# Editing a nanobody against a bacterial CoA-binding domain

The surface this nanobody covers is made mostly of loops and neighboring stretches of helix. It is rich in lysine and arginine, with acidic side chains, histidines and hydrophobic patches among them. It belongs to our target, a bacterial CoA-binding domain-containing protein.

Target sequence: MAEKKGEILVSDRQIKKVLEQAKTIAVVGLSPKPERDSHDVSRYMQQNGYVIIPVRPAQKEILGEKAYKTLDLVPGPVDIVNVFRKSEDVIHHVDEAIAVGCKVFWMQLGIENREAAERLTDHGIDVIMNRCIKVDHASYFKKNILI

Starting nanobody: DVQLVESGGGLVQAGGSLRVSCAASGRTLDDYTVGWFRQAPGKEREFVAAIRWFEGSTYYADSVKGRFTISRDSAKNTVYLQMNSLKPEDTAVYYCAAGEEDYDDDVPDESKYDYWGQGTQVTVSS

Predicted structure:
Amino acid sequence: MAEKKGEILVSDRQIKKVLEQAKTIAVVGLSPKPERDSHDVSRYMQQNGYVIIPVRPAQKEILGEKAYKTLDLVPGPVDIVNVFRKSEDVIHHVDEAIAVGCKVFWMQLGIENREAAERLTDHGIDVIMNRCIKVDHASYFKKNILI
Amino acid sequence: DVQLVESGGGLVQAGGSLRVSCAASGRTLDDYTVGWFRQAPGKEREFVAAIRWFEGSTYYADSVKGRFTISRDSAKNTVYLQMNSLKPEDTAVYYCAAGEEDYDDDVPDESKYDYWGQGTQVTVSS
């Protein structure tokens, strides 16, 4: 049984490795509106080969993929849970992420929650906070697309 | 489209209580923040309180904290604002508003709210 604690990942080397190894991303708070950041970021990741699993309570489908009401309803496990929720609301998704099973819990740019990070790492899940997954991916694997 | 209808306004003495309601129709509110704004005569409309429907998180203007409570009833698709310890300065037209939830929204900013009710008058006499 893996009793290792997860880590809060902060280095480019760690985060690049996460993106190299991941295939599936469950996106909590993925907006159906194309002009919203959560949609733009997820579309970019989908276009770059990741399987996007939308989690948005009132939506049936986003980006051509079936949407789930809550994260624990996603047929798991997934590689990354990418969260677009206000920092104070992130804690509400921790038990769901543990139940579905994920390797990395990624709080998007502008989102930090240390209580959530401690609970997740205590359950062996790595955590990334306050980073945009699109920007990181582009900086590691693409030339001059956003920067 | 979301249609919002407020009710429950009226005249109440200072120190009293009143509950206003906002019934929603047209679609589920699961992806919405629902809020109350108010406008007193001669003043700009101001934020009062809001609830993120699915998450249940609540937000209050400083002027109403501890006196007002926002809540929801999912079965009735309705938001309530319970107003206690009312003061004459609470006199206003109270508007219900709904905007699609986003993680980076500014909840008190009325520009994020796409749907508005007609308003209900609350008058607090001294």

All structures and binding effects here come from computation, not measurement. Numbering runs sequentially along each chain rather than following an antibody scheme. Every edit is in the binder, and each mutant is built on and compared with the current lead, initially the starting nanobody.

## Y103L

Problem: In CDR3, Y103 rests against the target's D37, F84, R85 and I111, and its backbone hydrogen-bonds to K86. Might leucine make a weaker binder?

Solution: Yes, predicted binding is far weaker. No reliable pose emerges, so we can only infer that leucine fills the ring's space poorly.

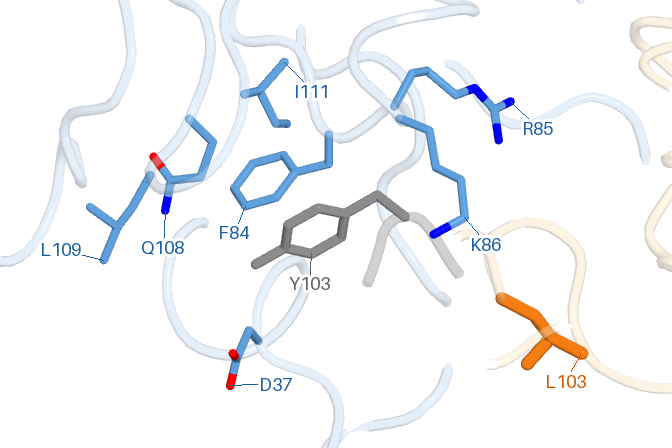
Y103L overlaid on the earlier pose near target D37, F84, R85 and I111, with the old side chain gray, the new one orange and target residues blue. Each close-up shows one of several predicted models, with close polar atoms joined by dashes; some don't hold up in repeat predictions, and the text doesn't count them.

## F54S and V107L

Problem: F54 in CDR2 lies against target P57, K69 and T70, while V107 in CDR3 has no lasting contact. If you ordered this mutant, should you expect better or worse binding?

Solution: Much worse, by prediction. The binder finds no convincing placement. Losing the ring is the likelier cause, though the edits are not separated.

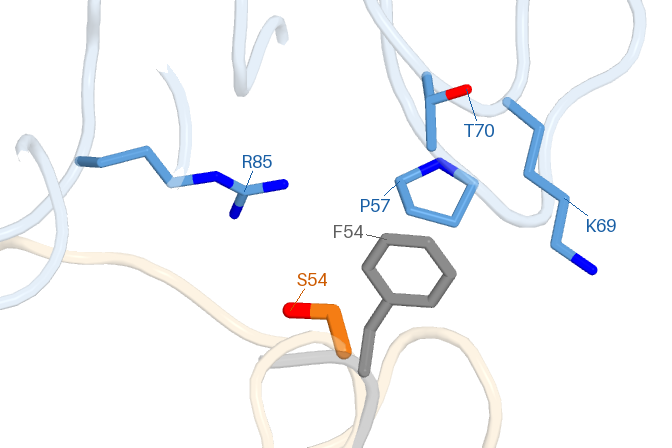
F54S overlaid on the earlier pose, beside target P57, K69 and T70.

## E101D and Y103D

Problem: E101 in CDR3 forms a salt bridge with target R85 and a backbone hydrogen bond to R56. Y103 sits against target F84 and I111. Is this pair positive, negative or null for affinity?

Solution: Strongly negative, as modelled. D101 keeps only the backbone bond, and D103 turns to target R36, D37 and S38. Its new hydrogen bonds probably cannot repay the lost packing.

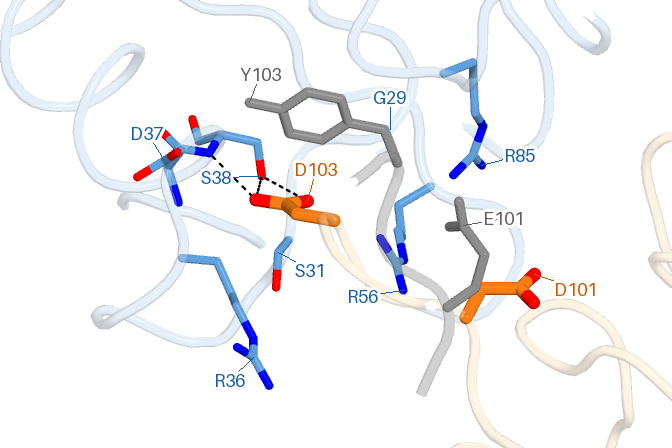
Y103D and E101D with target R36, D37, S38, R56 and R85.

## F54V

Problem: Valine replaces the ring that spans target P57, K69 and T70. Is this mutant tighter or looser than the current lead?

Solution: Far looser, in the prediction. V54 reaches only P57, suggesting that this position needs size as well as hydrophobicity.

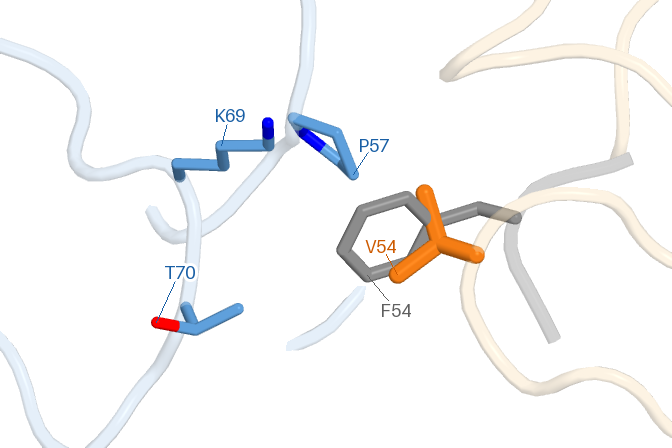
F54V with target P57, K69 and T70.

## E55Y and E101I

Problem: E55 in CDR2 pairs with target R85 and hydrogen-bonds to H92 and H93, close to the acidic D89. E101 contacts target R56 and R85. Do these edits improve binding?

Solution: Yes, predicted binding goes up, and both edits enter the current lead. Y55 leans on the histidines, I101 has no steady partner, and binder D102 gains a salt bridge to target R56. Relieving repulsion near D89 may help, but neither edit is tested alone.

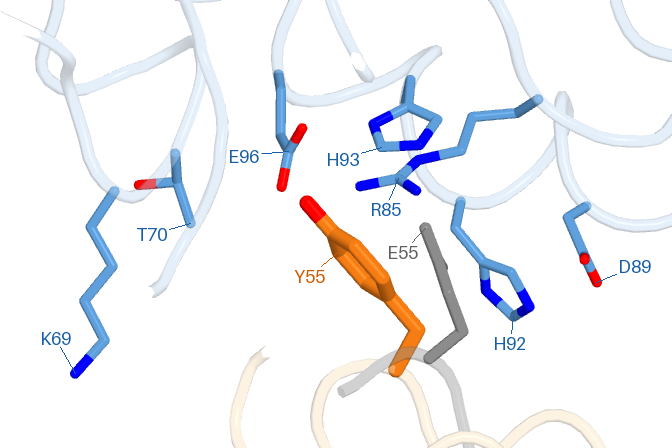
E55Y with target R85, D89, H92 and H93.

## Y59F and D102N

Problem: Y59 in CDR2 hydrogen-bonds to target D89, and D102 in CDR3 forms salt bridges with target R36 and R56. Could these edits weaken the binder?

Solution: Yes, it is predicted to be much weaker. F59 loses contact, and N102 touches R36 without the salt bridges. Both edits preserve shape, which points to the lost polar interactions.

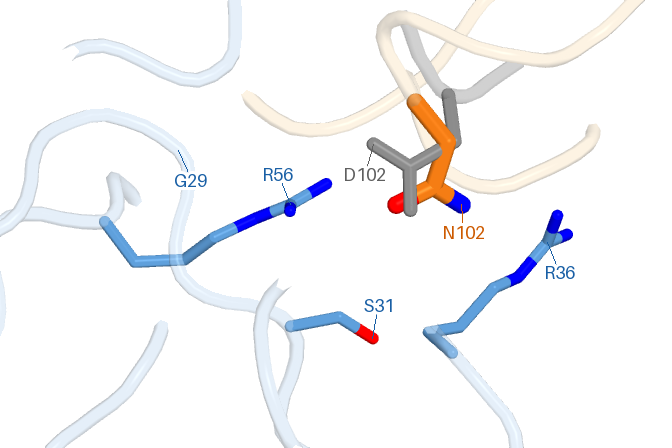
D102N with target S31, R36 and R56.

## Y55D and E100D

Problem: Y55 rests on target H92 and H93, while E100 in CDR3 pairs with target K33. Would this mutant be a better or worse one to order?

Solution: Worse; computed binding drops steeply. D55 only grazes H92. D100 keeps K33 and picks up target R56 and R36, while binder D102 loses its bridge to R56. Giving up the histidine packing may be the larger cost.

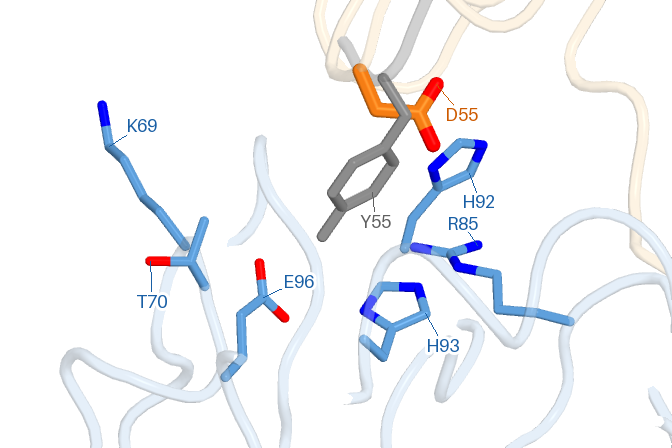
Y55D with target R85, H92 and H93.

## D102W

Problem: Tryptophan replaces the aspartate paired with target R36 and R56. Does that rate as positive, negative or null?

Solution: Negative for predicted affinity, by a wide margin. W102 spreads over target S31, K33, R36 and R56, but bulk apparently cannot replace polar bonds here.

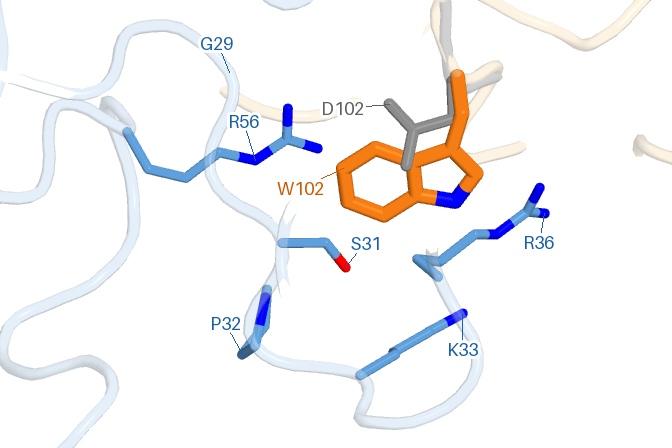
D102W with target S31, K33, R36 and R56.

## F54W

Problem: Tryptophan replaces the phenylalanine lying on target P57, K69 and T70. Is binding tighter or looser than in the current lead?

Solution: Tighter, as computed, so W54 is carried forward. It touches the same residues, while neighboring Y55 gains contacts with target R85 and D89. The broader ring plausibly covers this patch more fully.

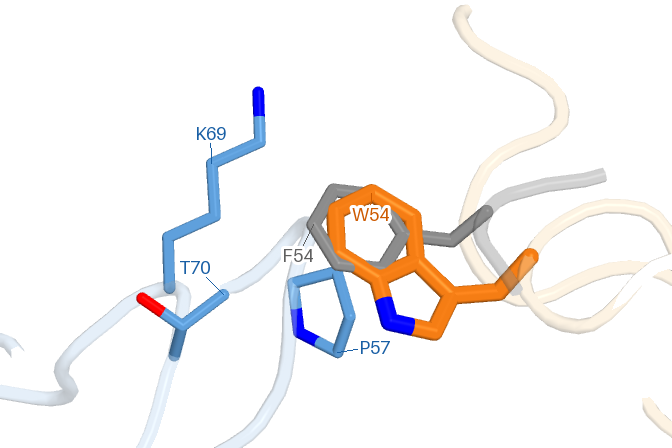
F54W with target P57, K69 and T70.

## I101D and D102Y

Problem: I101 just brushes target K86, and D102 forms a salt bridge with target R36. Does changing both help binding?

Solution: Yes, modelled binding rises, and this mutant becomes the current lead. D101 makes a backbone hydrogen bond to target R56. Y102 settles against target S31, R36, D37 and S38, hydrogen-bonding to the backbone and side chains of D37 and S38. Binder E100 also gains a salt bridge to R36. This network may explain the gain, which belongs to the pair.

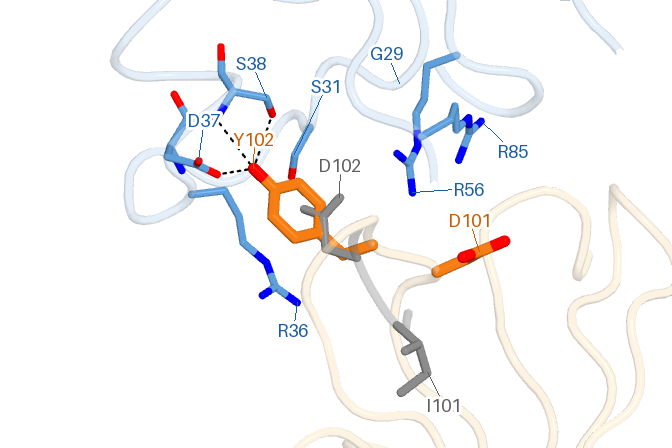
D102Y and I101D with target S31, R36, D37, S38 and R56.

## W54F and Y102D

Problem: W54 covers target P57, K69 and T70, and Y102 bonds to target D37 and S38. Does restoring their starting residues make a weaker binder?

Solution: Yes, weaker in the prediction. F54 misses K69, and D102 holds only a salt bridge to target R36. Both losses may contribute.

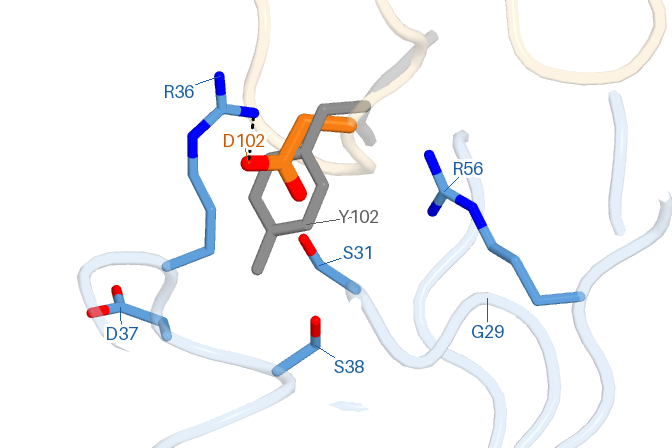
Y102D with target S31, R36, D37 and S38.

## D30N and D31E

Problem: In CDR1, D30 pairs with target K69, while D31 pairs with target R56 and hydrogen-bonds to Q59 and the A58 backbone. Should someone ordering this mutant expect better or worse binding?

Solution: Far worse, by prediction. Both new residues touch A58 and E31 keeps Q59, but the salt bridges vanish, and binder W54 loses target K69 and T70. Charge and side-chain length may both matter here.

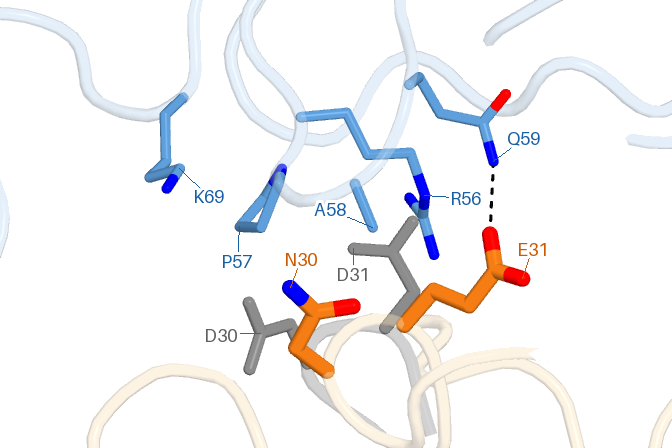
D31E and D30N with target R56, A58, Q59 and K69.

## W54T

Problem: Threonine replaces the indole lying across target P57, K69 and T70. Is the effect positive, negative or null?

Solution: The computed effect is sharply negative. T54 makes no stable contact, and binder D31 shifts away from target A58 and Q59. A large ring here may also help seat CDR1.

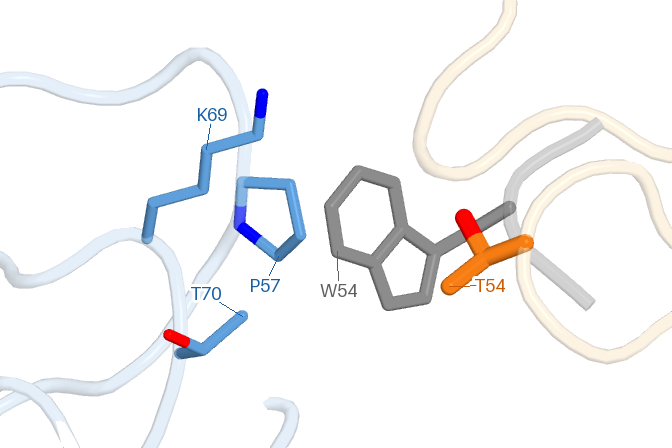
W54T with target P57, K69 and T70.

## Y102D and Y103I

Problem: Y102 bonds to target D37 and S38, while Y103 hydrogen-bonds to target D37 and K86 and nestles against F84, R85, Q108 and I111. Is the mutant tighter or looser?

Solution: Looser, as modelled. D102 pairs with target R36. I103 keeps much of the packing but loses the hydrogen bonds, so the drop may reflect missing polar contacts at either position.

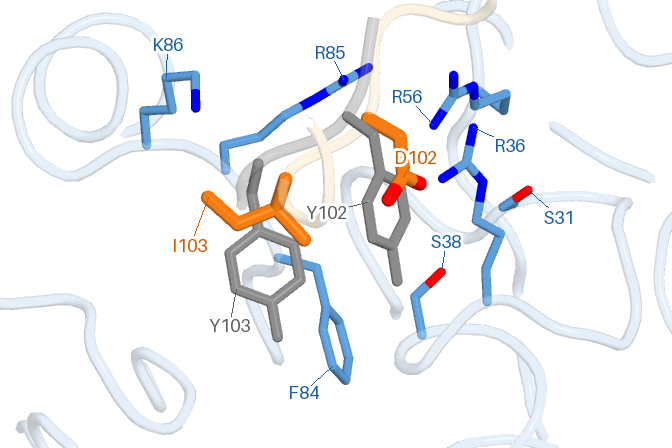
Y103I and Y102D with target R36, S38, F84, R85 and K86.

## Y102R and V107T

Problem: Y102 lies among target S31, R36, D37 and S38, and V107 skims target K86. Do these edits make the nanobody bind better?

Solution: No, predicted binding is much worse. R102 presses against the like-charged R36, T107 makes no lasting contact, and binder D105 loses its bridge to R36. Repulsion and lost hydrogen bonds are plausible causes, though V107T could contribute.

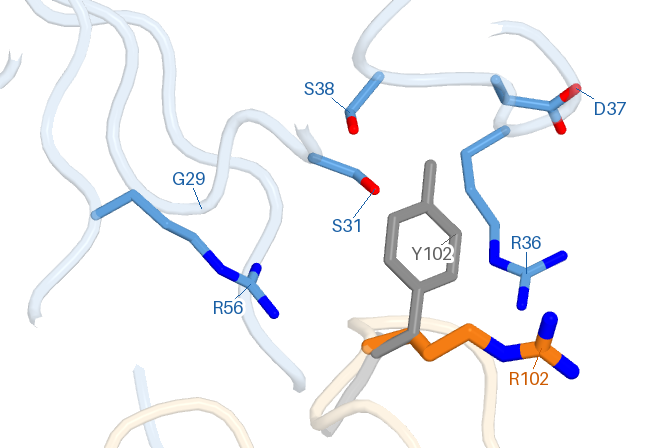
Y102R with target S31, R36, D37 and S38.

## What this target wants

The best design carries F54W, E55Y, E101D and D102Y, and is predicted to bind far better than the start.

Final sequence: DVQLVESGGGLVQAGGSLRVSCAASGRTLDDYTVGWFRQAPGKEREFVAAIRWWYGSTYYADSVKGRFTISRDSAKNTVYLQMNSLKPEDTAVYYCAAGEDYYDDDVPDESKYDYWGQGTQVTVSS

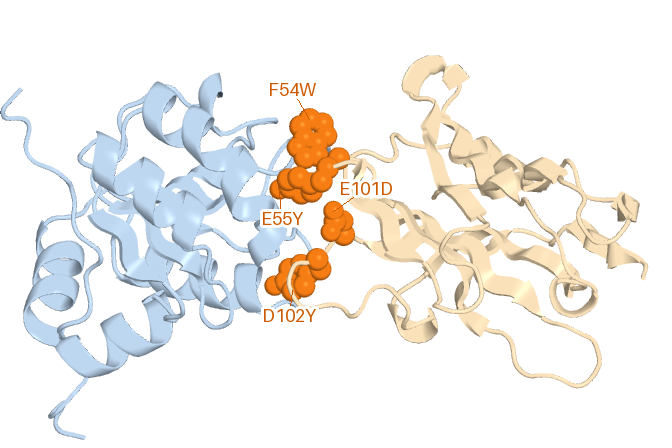
The final complex, with the target pale blue, the binder pale orange and side chains that differ from the start as orange spheres.

The predictions favor aromatic side chains in CDR2 and CDR3. Position 54 has the clearest evidence: it needs a large ring over target P57, K69 and T70, with tryptophan ahead of phenylalanine. Tyrosine is preferred at 103, against target F84, R85 and I111. Tyrosines also appear to suit 55, on target H92 and H93, and 102, bonding to target D37 and S38, although each arrives with a second edit.

Around these rings, the predictions favor keeping binder D30, D31 and E100, whose acids meet the target's lysines and arginines. They argue against small residues at 54, nonaromatic ones at 103, and aspartate at 55. At 102, they discourage positive charge beside target R36, as well as bulk that makes no polar bonds.